# Designing a minibinder for a DUF806 family protein

The target is a DUF806 family protein from Lactiplantibacillus.

Target sequence: MTPASKVVALLKANTATLVNIDSSNIHAYKIADSDWVDNAPIILVTEIDVDTYIYGNGVAVKAYDEIQIQFYYPADYDQDMNAIEESLKVVMSKNGYHFFSIGGHAITPDTQNIIQTIKFRKSN

Starting binder sequence: SEEEAEEAAKELLKKAEEDKKEYEAKGYEYEILTDEEIEVDKNGNIYLVLYLTIIIRKDGKILKVEEKYVSARLN

The two are predicted to dock like this:
């Protein structure tokens, strides 16, 4: 199972802890056209291709997984986005994923979505 | 050193336990999680990294997640 797929499965298994996130709105790599909704948060999980590796006794070993999580909200979203994002941090932190970057809320130039990006790292 | 990182982590945990009492006296829920990792950078430097995660709730709702760490180079 790929790193992004593992995180999607983890999030789907913990929707009881997640605030206002439906498991049908959690995706890996891309959001298919049929999966877009205009009334709820959408979570997109991707892998960060960072050139990060270690060597042990002449063998390259990947040191950790870096995961990017993007939150897509409707442009007129009126619920507490911070509560949603903090609930996701709880699930991630309890599973050894530690956040290291929070991008802030912005509207994308080409869509009417509020986007937030949080990046996590887990040692393997 | 590894010993220095573990002592620093113990001090962080002690302060968090004290803060926990203060928050709980004010009606908050205060959860402390710890995690220990070995991390290696691209130059081959090996670190012991000790994470402390604090989850603050009120009436069952998550208000804030804070994360702190200490690290020590092992090589």
């Amino acid at each position: 199972m790929t790193p992004a797929s593992k995180v999607v499965a983890l999030l789907k298994a913990n929707t009881a802890t997640l605030v206002n996130i439906d498991s049908s709105n959690i995706h890996a790599y891309k959001i298919a056209d049929s999966d877009w909704v205009d009334n709820a948060p959408i979570i997109l999980v991707t892998e960060i291709d960072v050139d990060t590796y270690i060597y042990g006794n002449g063998v390259a070993v990947k040191a950790y997984d870096e995961i990017q999580i993007q939150f897509y909200y409707p442009a007129d979203y009126d619920q507490d986005m911070n509560a949603i994002e903090e609930s996701l941090k709880v699930v991630m932190s309890k599973n050894g994923y530690h956040f290291f970057s929070i991008g802030g809320h912005a509207i994308t130039p080409d869509t009417q979505n509020i986007i937030q990006t949080i990046k996590f790292r887990k040692s393997n | 050193s590894e010993e220095e990182a573990e002592e620093a982590a113990k001090e962080l945990l002690k302060k968090a336990e004290e803060d926990k009492k203060e928050y709980e006296a004010k009606g908050y829920e205060y959860e402390i999680l710890t995690d220990e990792e070995i991390e290696v950078d691209k130059n081959g430097n090996i670190y012991l990294v000790l994470y402390l995660t604090i989850i603050i709730r009120k009436d069952g709702k998550i208000l804030k997640v804070e994360e702190k760490y200490v690290s020590a180079r092992l090589n």

All structures and outcomes here are computed rather than measured, so every statement about binding is a prediction from a modeled interface.

## 1. Positions 51 and 57

Is leucine in place of Tyr51, with methionine in place of Arg57, bad news for binding? Yes, predicted binding suffers. In the parent sequence, the best design so far, Tyr51 rests against target His98 and Arg57 lies near the like-charged target Lys94. The variant cannot be placed reliably, so any relief from removing that charge may be outweighed by losing the tyrosine ring.

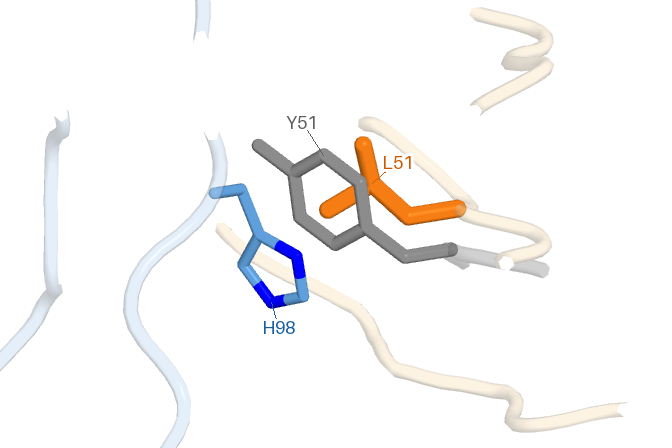
Leucine (orange) in place of Tyr51 (gray), with target His98 (blue). Dashes in these pictures mark polar contacts in a single prediction; the text goes by what most predictions agree on, which may be fewer bonds.

## 2. Positions 35 and 64

How does a variant with leucine in place of Asp35 and proline in place of Lys64 compare? It is predicted to bind more weakly, with no dependable placement. Asp35 hydrogen-bonds to target His98, which a leucine side chain cannot do. Lys64 only grazes target Glu86, but proline could distort its strand. Either substitution might be responsible.

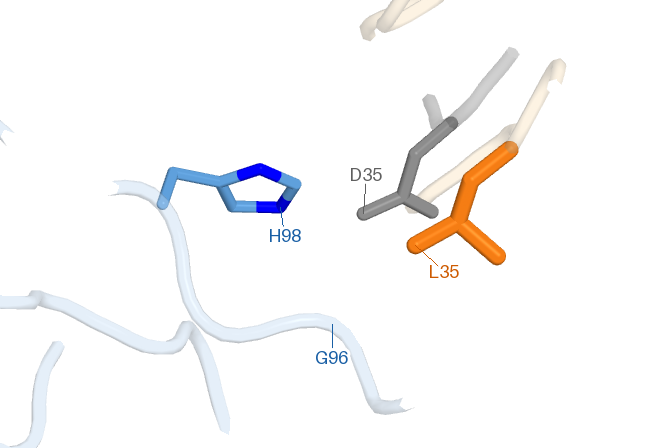
Leucine in place of Asp35, with target Gly96 and His98.

## 3. Positions 63 and 65

Do histidine in place of Leu63 and asparagine in place of Val65 do anything to binding? Yes, they weaken it greatly in the model, leaving the binder's position uncertain. Leu63 is peripheral, but Val65 lies against target Glu86 and Lys89 and hydrogen-bonds to Glu86 through the backbone. Asparagine, polar and less suited to a strand, may unsettle this contact with the target's helix.

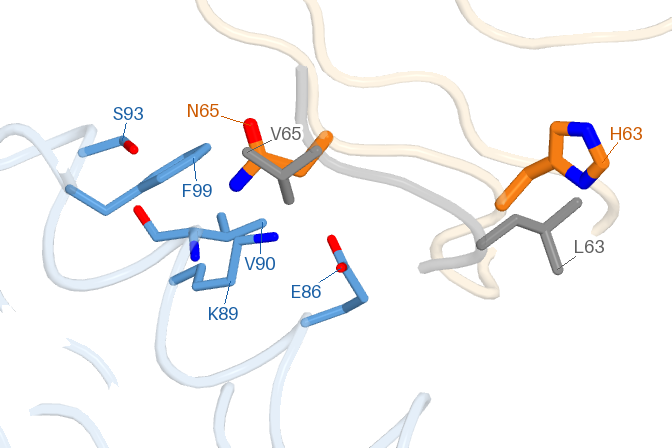
Asparagine in place of Val65 and histidine in place of Leu63, with target Glu86, Lys89, Val90, Ser93 and Phe99.

## 4. Positions 51 and 55

What comes of histidine in place of Tyr51 and leucine in place of Ile55? A reduction in predicted binding, again without a trustworthy arrangement. Histidine offers target His98 a smaller, more polar ring, and leucine may fit target Val90 less well than the β-branched isoleucine does. Their effects cannot be separated.

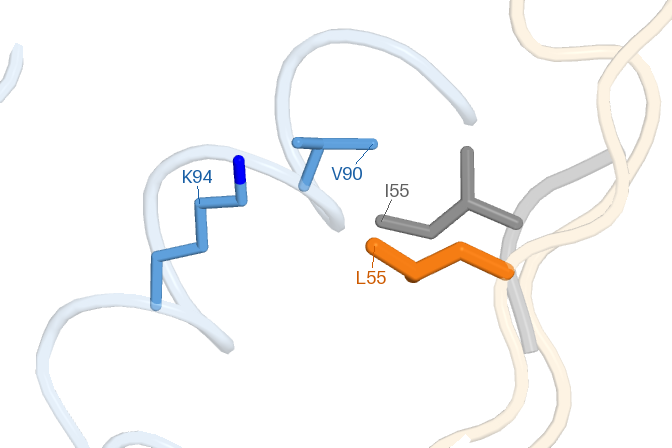
Leucine in place of Ile55, with target Val90 and Lys94.

## 5. Positions 33 and 51

Would phenylalanine in place of Leu33 and tryptophan in place of Tyr51 tighten or loosen the grip? Neither, the model suggests. Phe33 keeps the contact with target Lys94 and reaches Ser93, while Trp51 still covers target His98. Binder Glu37 gains a hydrogen bond to target Ser123, and binder Glu39 a salt bridge to target Arg121. Large rings seem tolerated here, but the parent sequence stays.

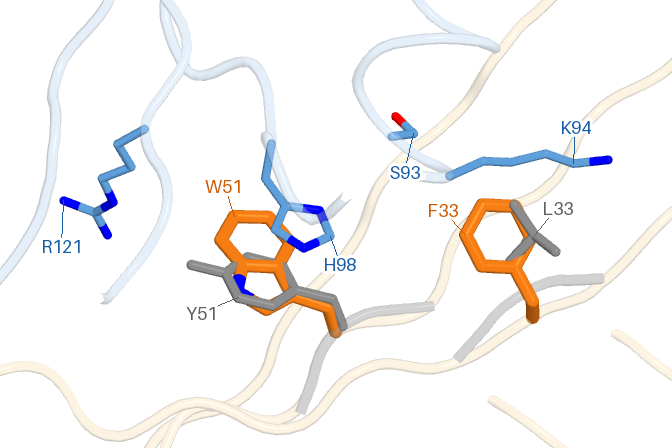
Phenylalanine in place of Leu33 and tryptophan in place of Tyr51, with target Ser93, Lys94, His98 and Arg121.

## 6. Position 53

Suppose we need a binder at least as good as the parent sequence: does proline in place of Thr53 clear that bar? Yes, and its predicted binding is far stronger. Thr53, in the third strand, touches target Ser93. Pro53 touches both Ser93 and His98, and binder Val65 now reaches target Val90. Proline often disrupts strands, but here its compact, rigid ring may improve the fit. This variant becomes the parent sequence.

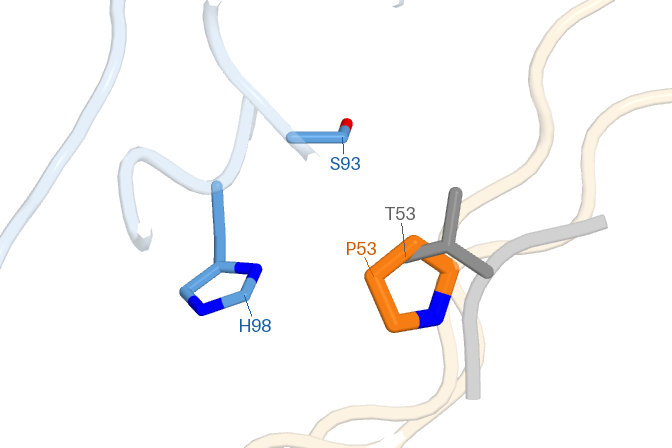
Proline in place of Thr53, with target Ser93 and His98.

## 7. Positions 37 and 41

Does serine in place of Glu37, with arginine in place of Asp41, spell trouble? Yes, predicted binding suffers badly. Ser37 hardly reaches target Ser123, where Glu37 rested. Asp41 skimmed target Tyr53 and Ile54, whereas the longer Arg41 settles against target Tyr55. The binder shifts, its Asp35 leaves target His98, and its Glu39 loses a hydrogen bond to target Ser123. New contacts apparently fail to repay those losses.

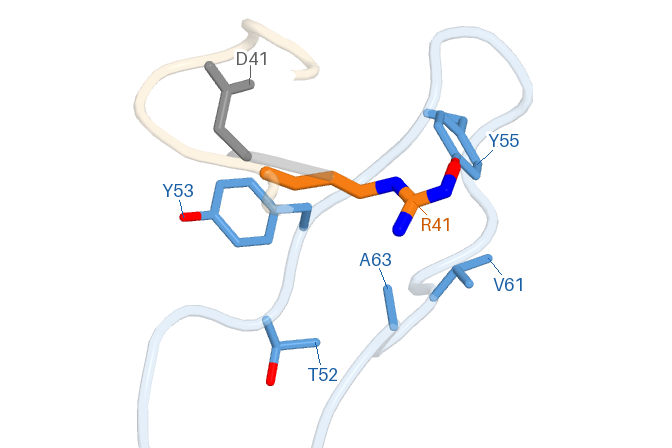
Arginine in place of Asp41, with target Thr52, Tyr53, Tyr55, Val61 and Ala63.

## 8. Positions 37 and 67

How does the binder fare with asparagine in place of Glu37 and aspartate in place of Glu67? It is predicted to bind more tightly. Asn37 stays against target Ser123. Asp67 gives up a hydrogen bond to target Ser93 but keeps the one to His98, along with packing on His98 and Phe99. Binder Val40 also meets target Ala63. Shorter side chains may seat more snugly, though neither earns the credit alone. Both enter the parent sequence.

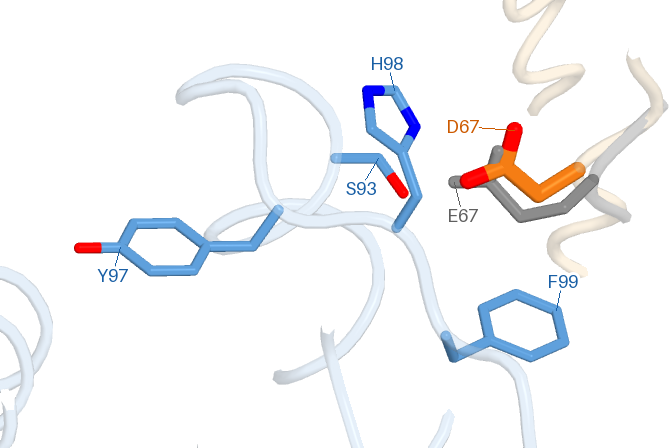
Aspartate in place of Glu67, with target Ser93, Tyr97, His98 and Phe99.

## 9. Position 9

Does phenylalanine in place of Ala9 affect binding at all? Not really, the prediction is neutral. Neither residue, in the binder's helix, holds a contact with the target. Elsewhere, binder Asp35, Asn37 and Glu39 gain polar links to target Ser123, Asn124 and Arg121, respectively, while binder Val40 and Pro53 lose touch with target Ala63 and His98. These changes may cancel, and the parent sequence stands.

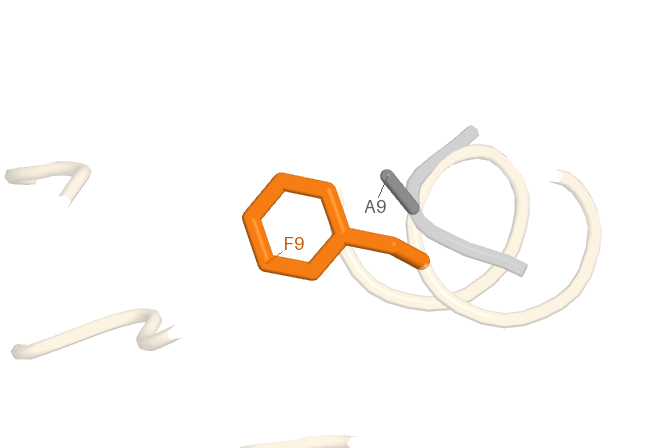
Phenylalanine in place of Ala9, with no target residue near enough to draw.

## 10. Positions 22 and 57

What is the outcome of lysine in place of Glu22 and tyrosine in place of Arg57? No meaningful shift in predicted binding, so neither is kept. Position 22 is on the binder's helix, away from the interface. Tyr57 removes the positive charge near target Lys94 but only brushes Lys94 and Val90. That apparent repulsion may cost little.

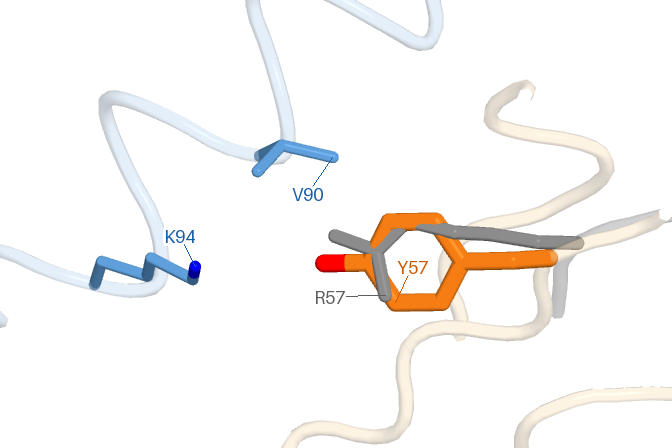
Tyrosine in place of Arg57, with target Val90 and Lys94.

## 11. Positions 42 and 63

Would glutamate in place of Lys42 and methionine in place of Leu63 strengthen or weaken the hold? Probably neither, by prediction, and the parent sequence remains. The charge reversal falls in a loop with no lasting target contact, and Met63, like leucine, only skims target Glu86. Binder Val40 loses target Ala63 at no evident cost.

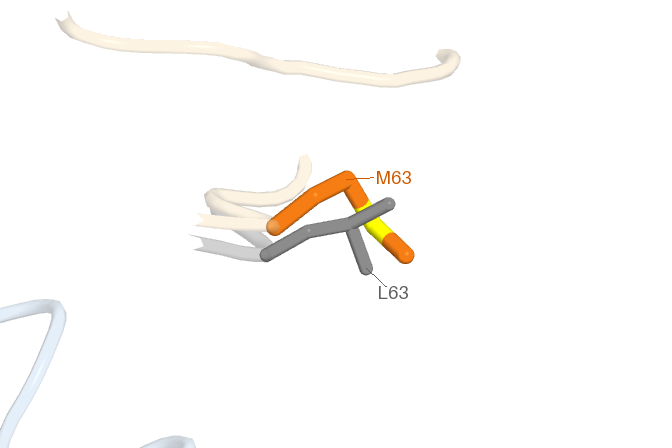
Methionine in place of Leu63, with no target residue near enough to draw.

## 12. Position 67

Does histidine in place of Asp67 at least match the parent sequence? No, its predicted binding falls short. His67 still touches target Phe99, but the hydrogen bond and packing with target His98 disappear, as does binder Val40's contact with target Ala63. This lone substitution suggests that a carboxylate partners His98 better than a second imidazole ring does.

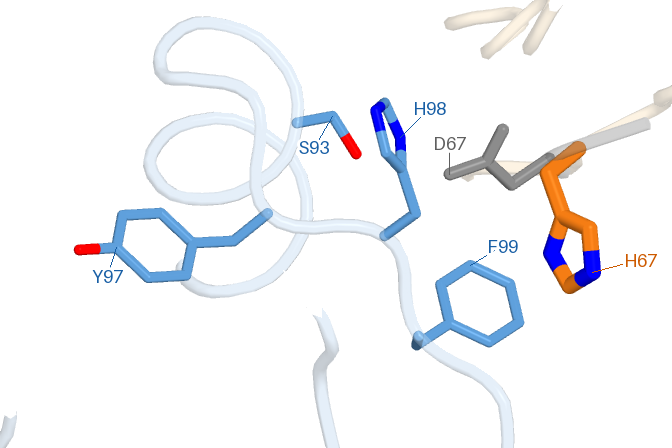
Histidine in place of Asp67, with target Ser93, Tyr97, His98 and Phe99.

## 13. Positions 31 and 37

Is isoleucine in place of Glu31, with lysine in place of Asn37, bad for binding? Yes, predicted binding drops sharply. Glu31 forms a salt bridge with target Lys94, whereas Ile31 makes no sustained contact. Lys37 still lies against target Ser123, but adds positive charge near a surface that carries Arg121 and Lys122. Both substitutions plausibly worsen the charge match.

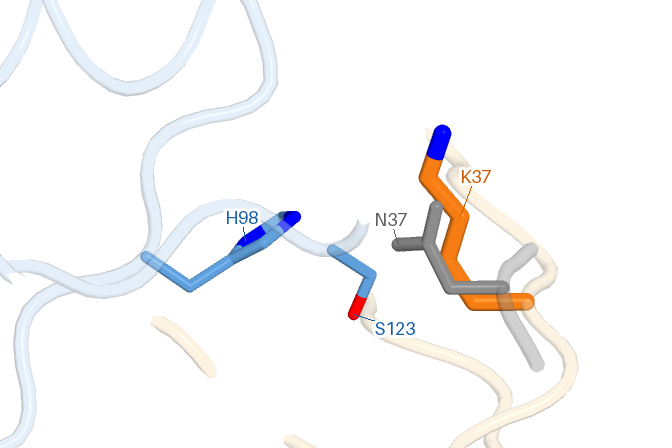
Lysine in place of Asn37, with target His98 and Ser123.

## 14. Positions 51 and 64

How does binding compare with leucine in place of Tyr51 and arginine in place of Lys64? It is predicted to be much weaker. Arg64, like lysine, hardly meets target Glu86. Leu51 still touches target His98, yet binder Asp67 loses both its hydrogen bond and its packing there. The tyrosine may help organize this cluster, although its replacement is never tested alone.

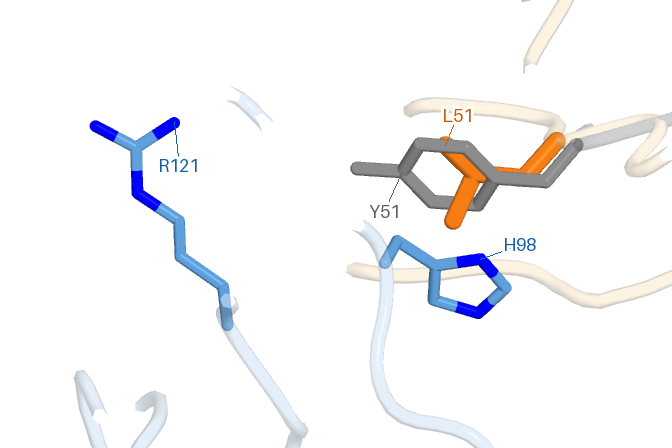
Leucine in place of Tyr51, with target His98 and Arg121.

## 15. Positions 63 and 64

Do histidines in place of both Leu63 and Lys64 make any difference? Yes, they weaken predicted binding. His63 loses leucine's light contact with target Asn82 and Glu86, while His64 still grazes Glu86. Binder Val65 also comes away from target Val90, so these marginal positions may matter through the way they set the fourth strand.

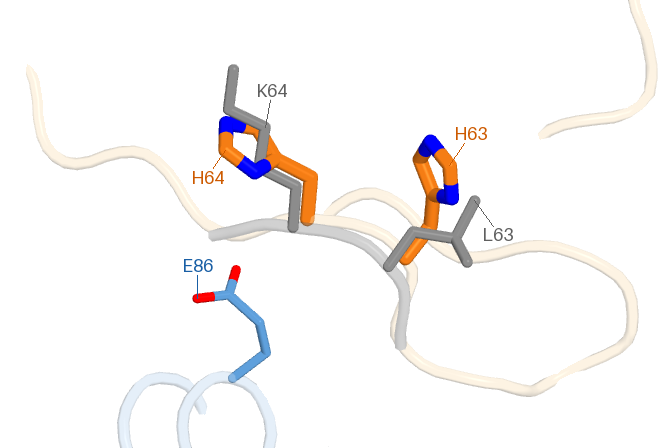
Histidines in place of Lys64 and Leu63, with target Glu86.

## 16. Positions 9 and 26

What results from phenylalanine in place of Ala9 together with glutamine in place of Lys26? An improvement in predicted binding, and both join the parent sequence. Neither helix position engages the target. Binder Glu39 gains a salt bridge to target Arg121, while binder Val40 and Pro53 lose target Ala63 and His98. Those changes also occur with Phe9 alone, which is neutral, so Gln26 seems to matter in this pairing. The contacts do not explain why.

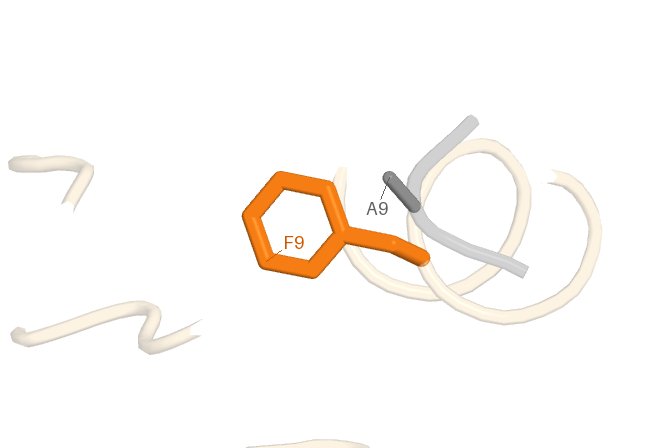
Phenylalanine in place of Ala9, with no target residue close enough to show.

## 17. Positions 37 and 57

Would glutamine in place of Asn37 and glutamate in place of Arg57 tighten or loosen the grip? Loosen it, the model predicts. Asn37 packs against target Ser123 and hydrogen-bonds to the backbone of Asn124. The longer Gln37 instead bonds to target Gly96 and Ser123. Glu57 removes the like charge beside target Lys94 but forms no salt bridge. Plausible hydrogen bonds and opposite charges do not guarantee a gain.

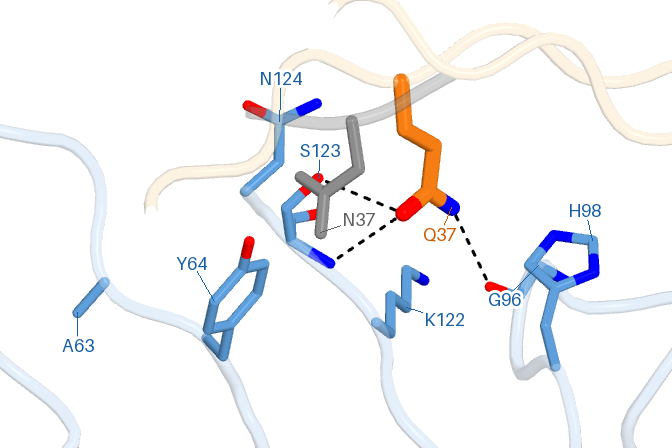
Glutamine in place of Asn37, with target Ala63, Tyr64, Gly96, His98, Lys122, Ser123 and Asn124.

## 18. Positions 33 and 35

Does methionine in place of Leu33, with threonine in place of Asp35, measure up to the parent sequence? No, its predicted binding falls far short. Met33 preserves the packing against target Lys94. Thr35 still touches target His98 but loses aspartate's hydrogen bonds to His98 and Ser123, which makes it the likelier culprit.

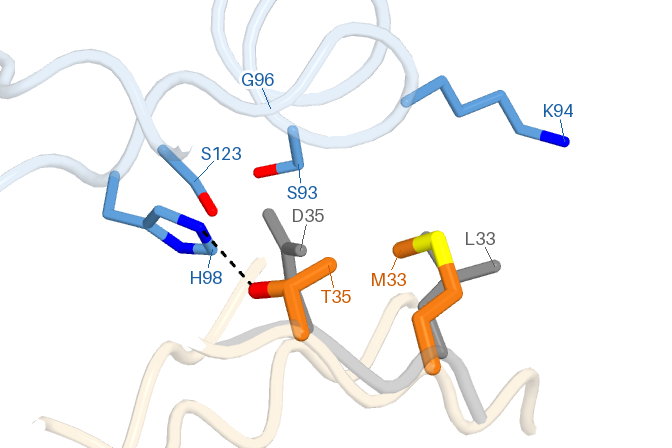
Threonine in place of Asp35 and methionine in place of Leu33, with target Ser93, Lys94, Gly96, His98 and Ser123.

## What the target asks of a binder

The best design overall is variant 16, which carries Phe9, Gln26, Asn37, Pro53 and Asp67. It has a confidently modeled interface and is predicted to bind far better than the starting design.

Final binder sequence: SEEEAEEAFKELLKKAEEDKKEYEAQGYEYEILTDENIEVDKNGNIYLVLYLPIIIRKDGKILKVEDKYVSARLN

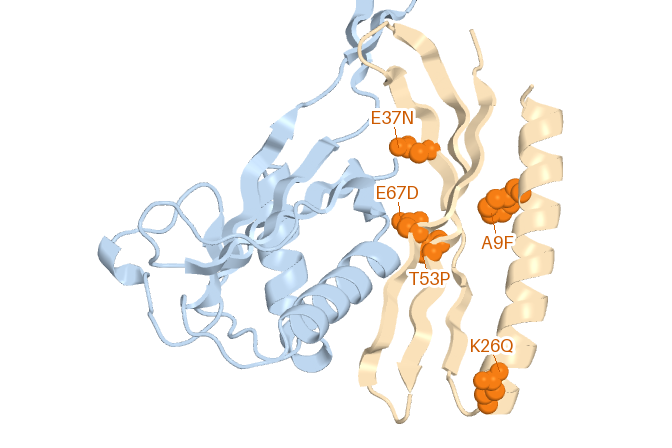
The final complex, with the target pale blue, the binder pale orange and the side chains that differ from the start as orange spheres.

The predictions favor surrounding target His98 with hydrogen-bonding carboxylates at binder positions 35 and 67 and a large aromatic side chain at 51. Proline at 53 gives the clearest single gain, although its own contacts do not persist in the final model.

Along the target's helix, the predictions favor hydrophobic side chains at binder positions 33, 55, 62 and 65, which cover the stretch from Glu86 to Lys94, with binder Glu31 pairing with Lys94. On the binder's second strand, the short, neutral Asn37 meets target Ser123 and Asn124, Glu39 pairs with target Arg121, and Val40 makes a backbone hydrogen bond to target Tyr64.

The models argue against giving up the acids at binder positions 31, 35 and 67, shrinking the ring at 51, or putting histidine at 63 or asparagine at 65. Apart from position 67, these warnings come from paired substitutions and are correspondingly less certain. No variant that removes the like charge at binder Arg57 improves predicted binding.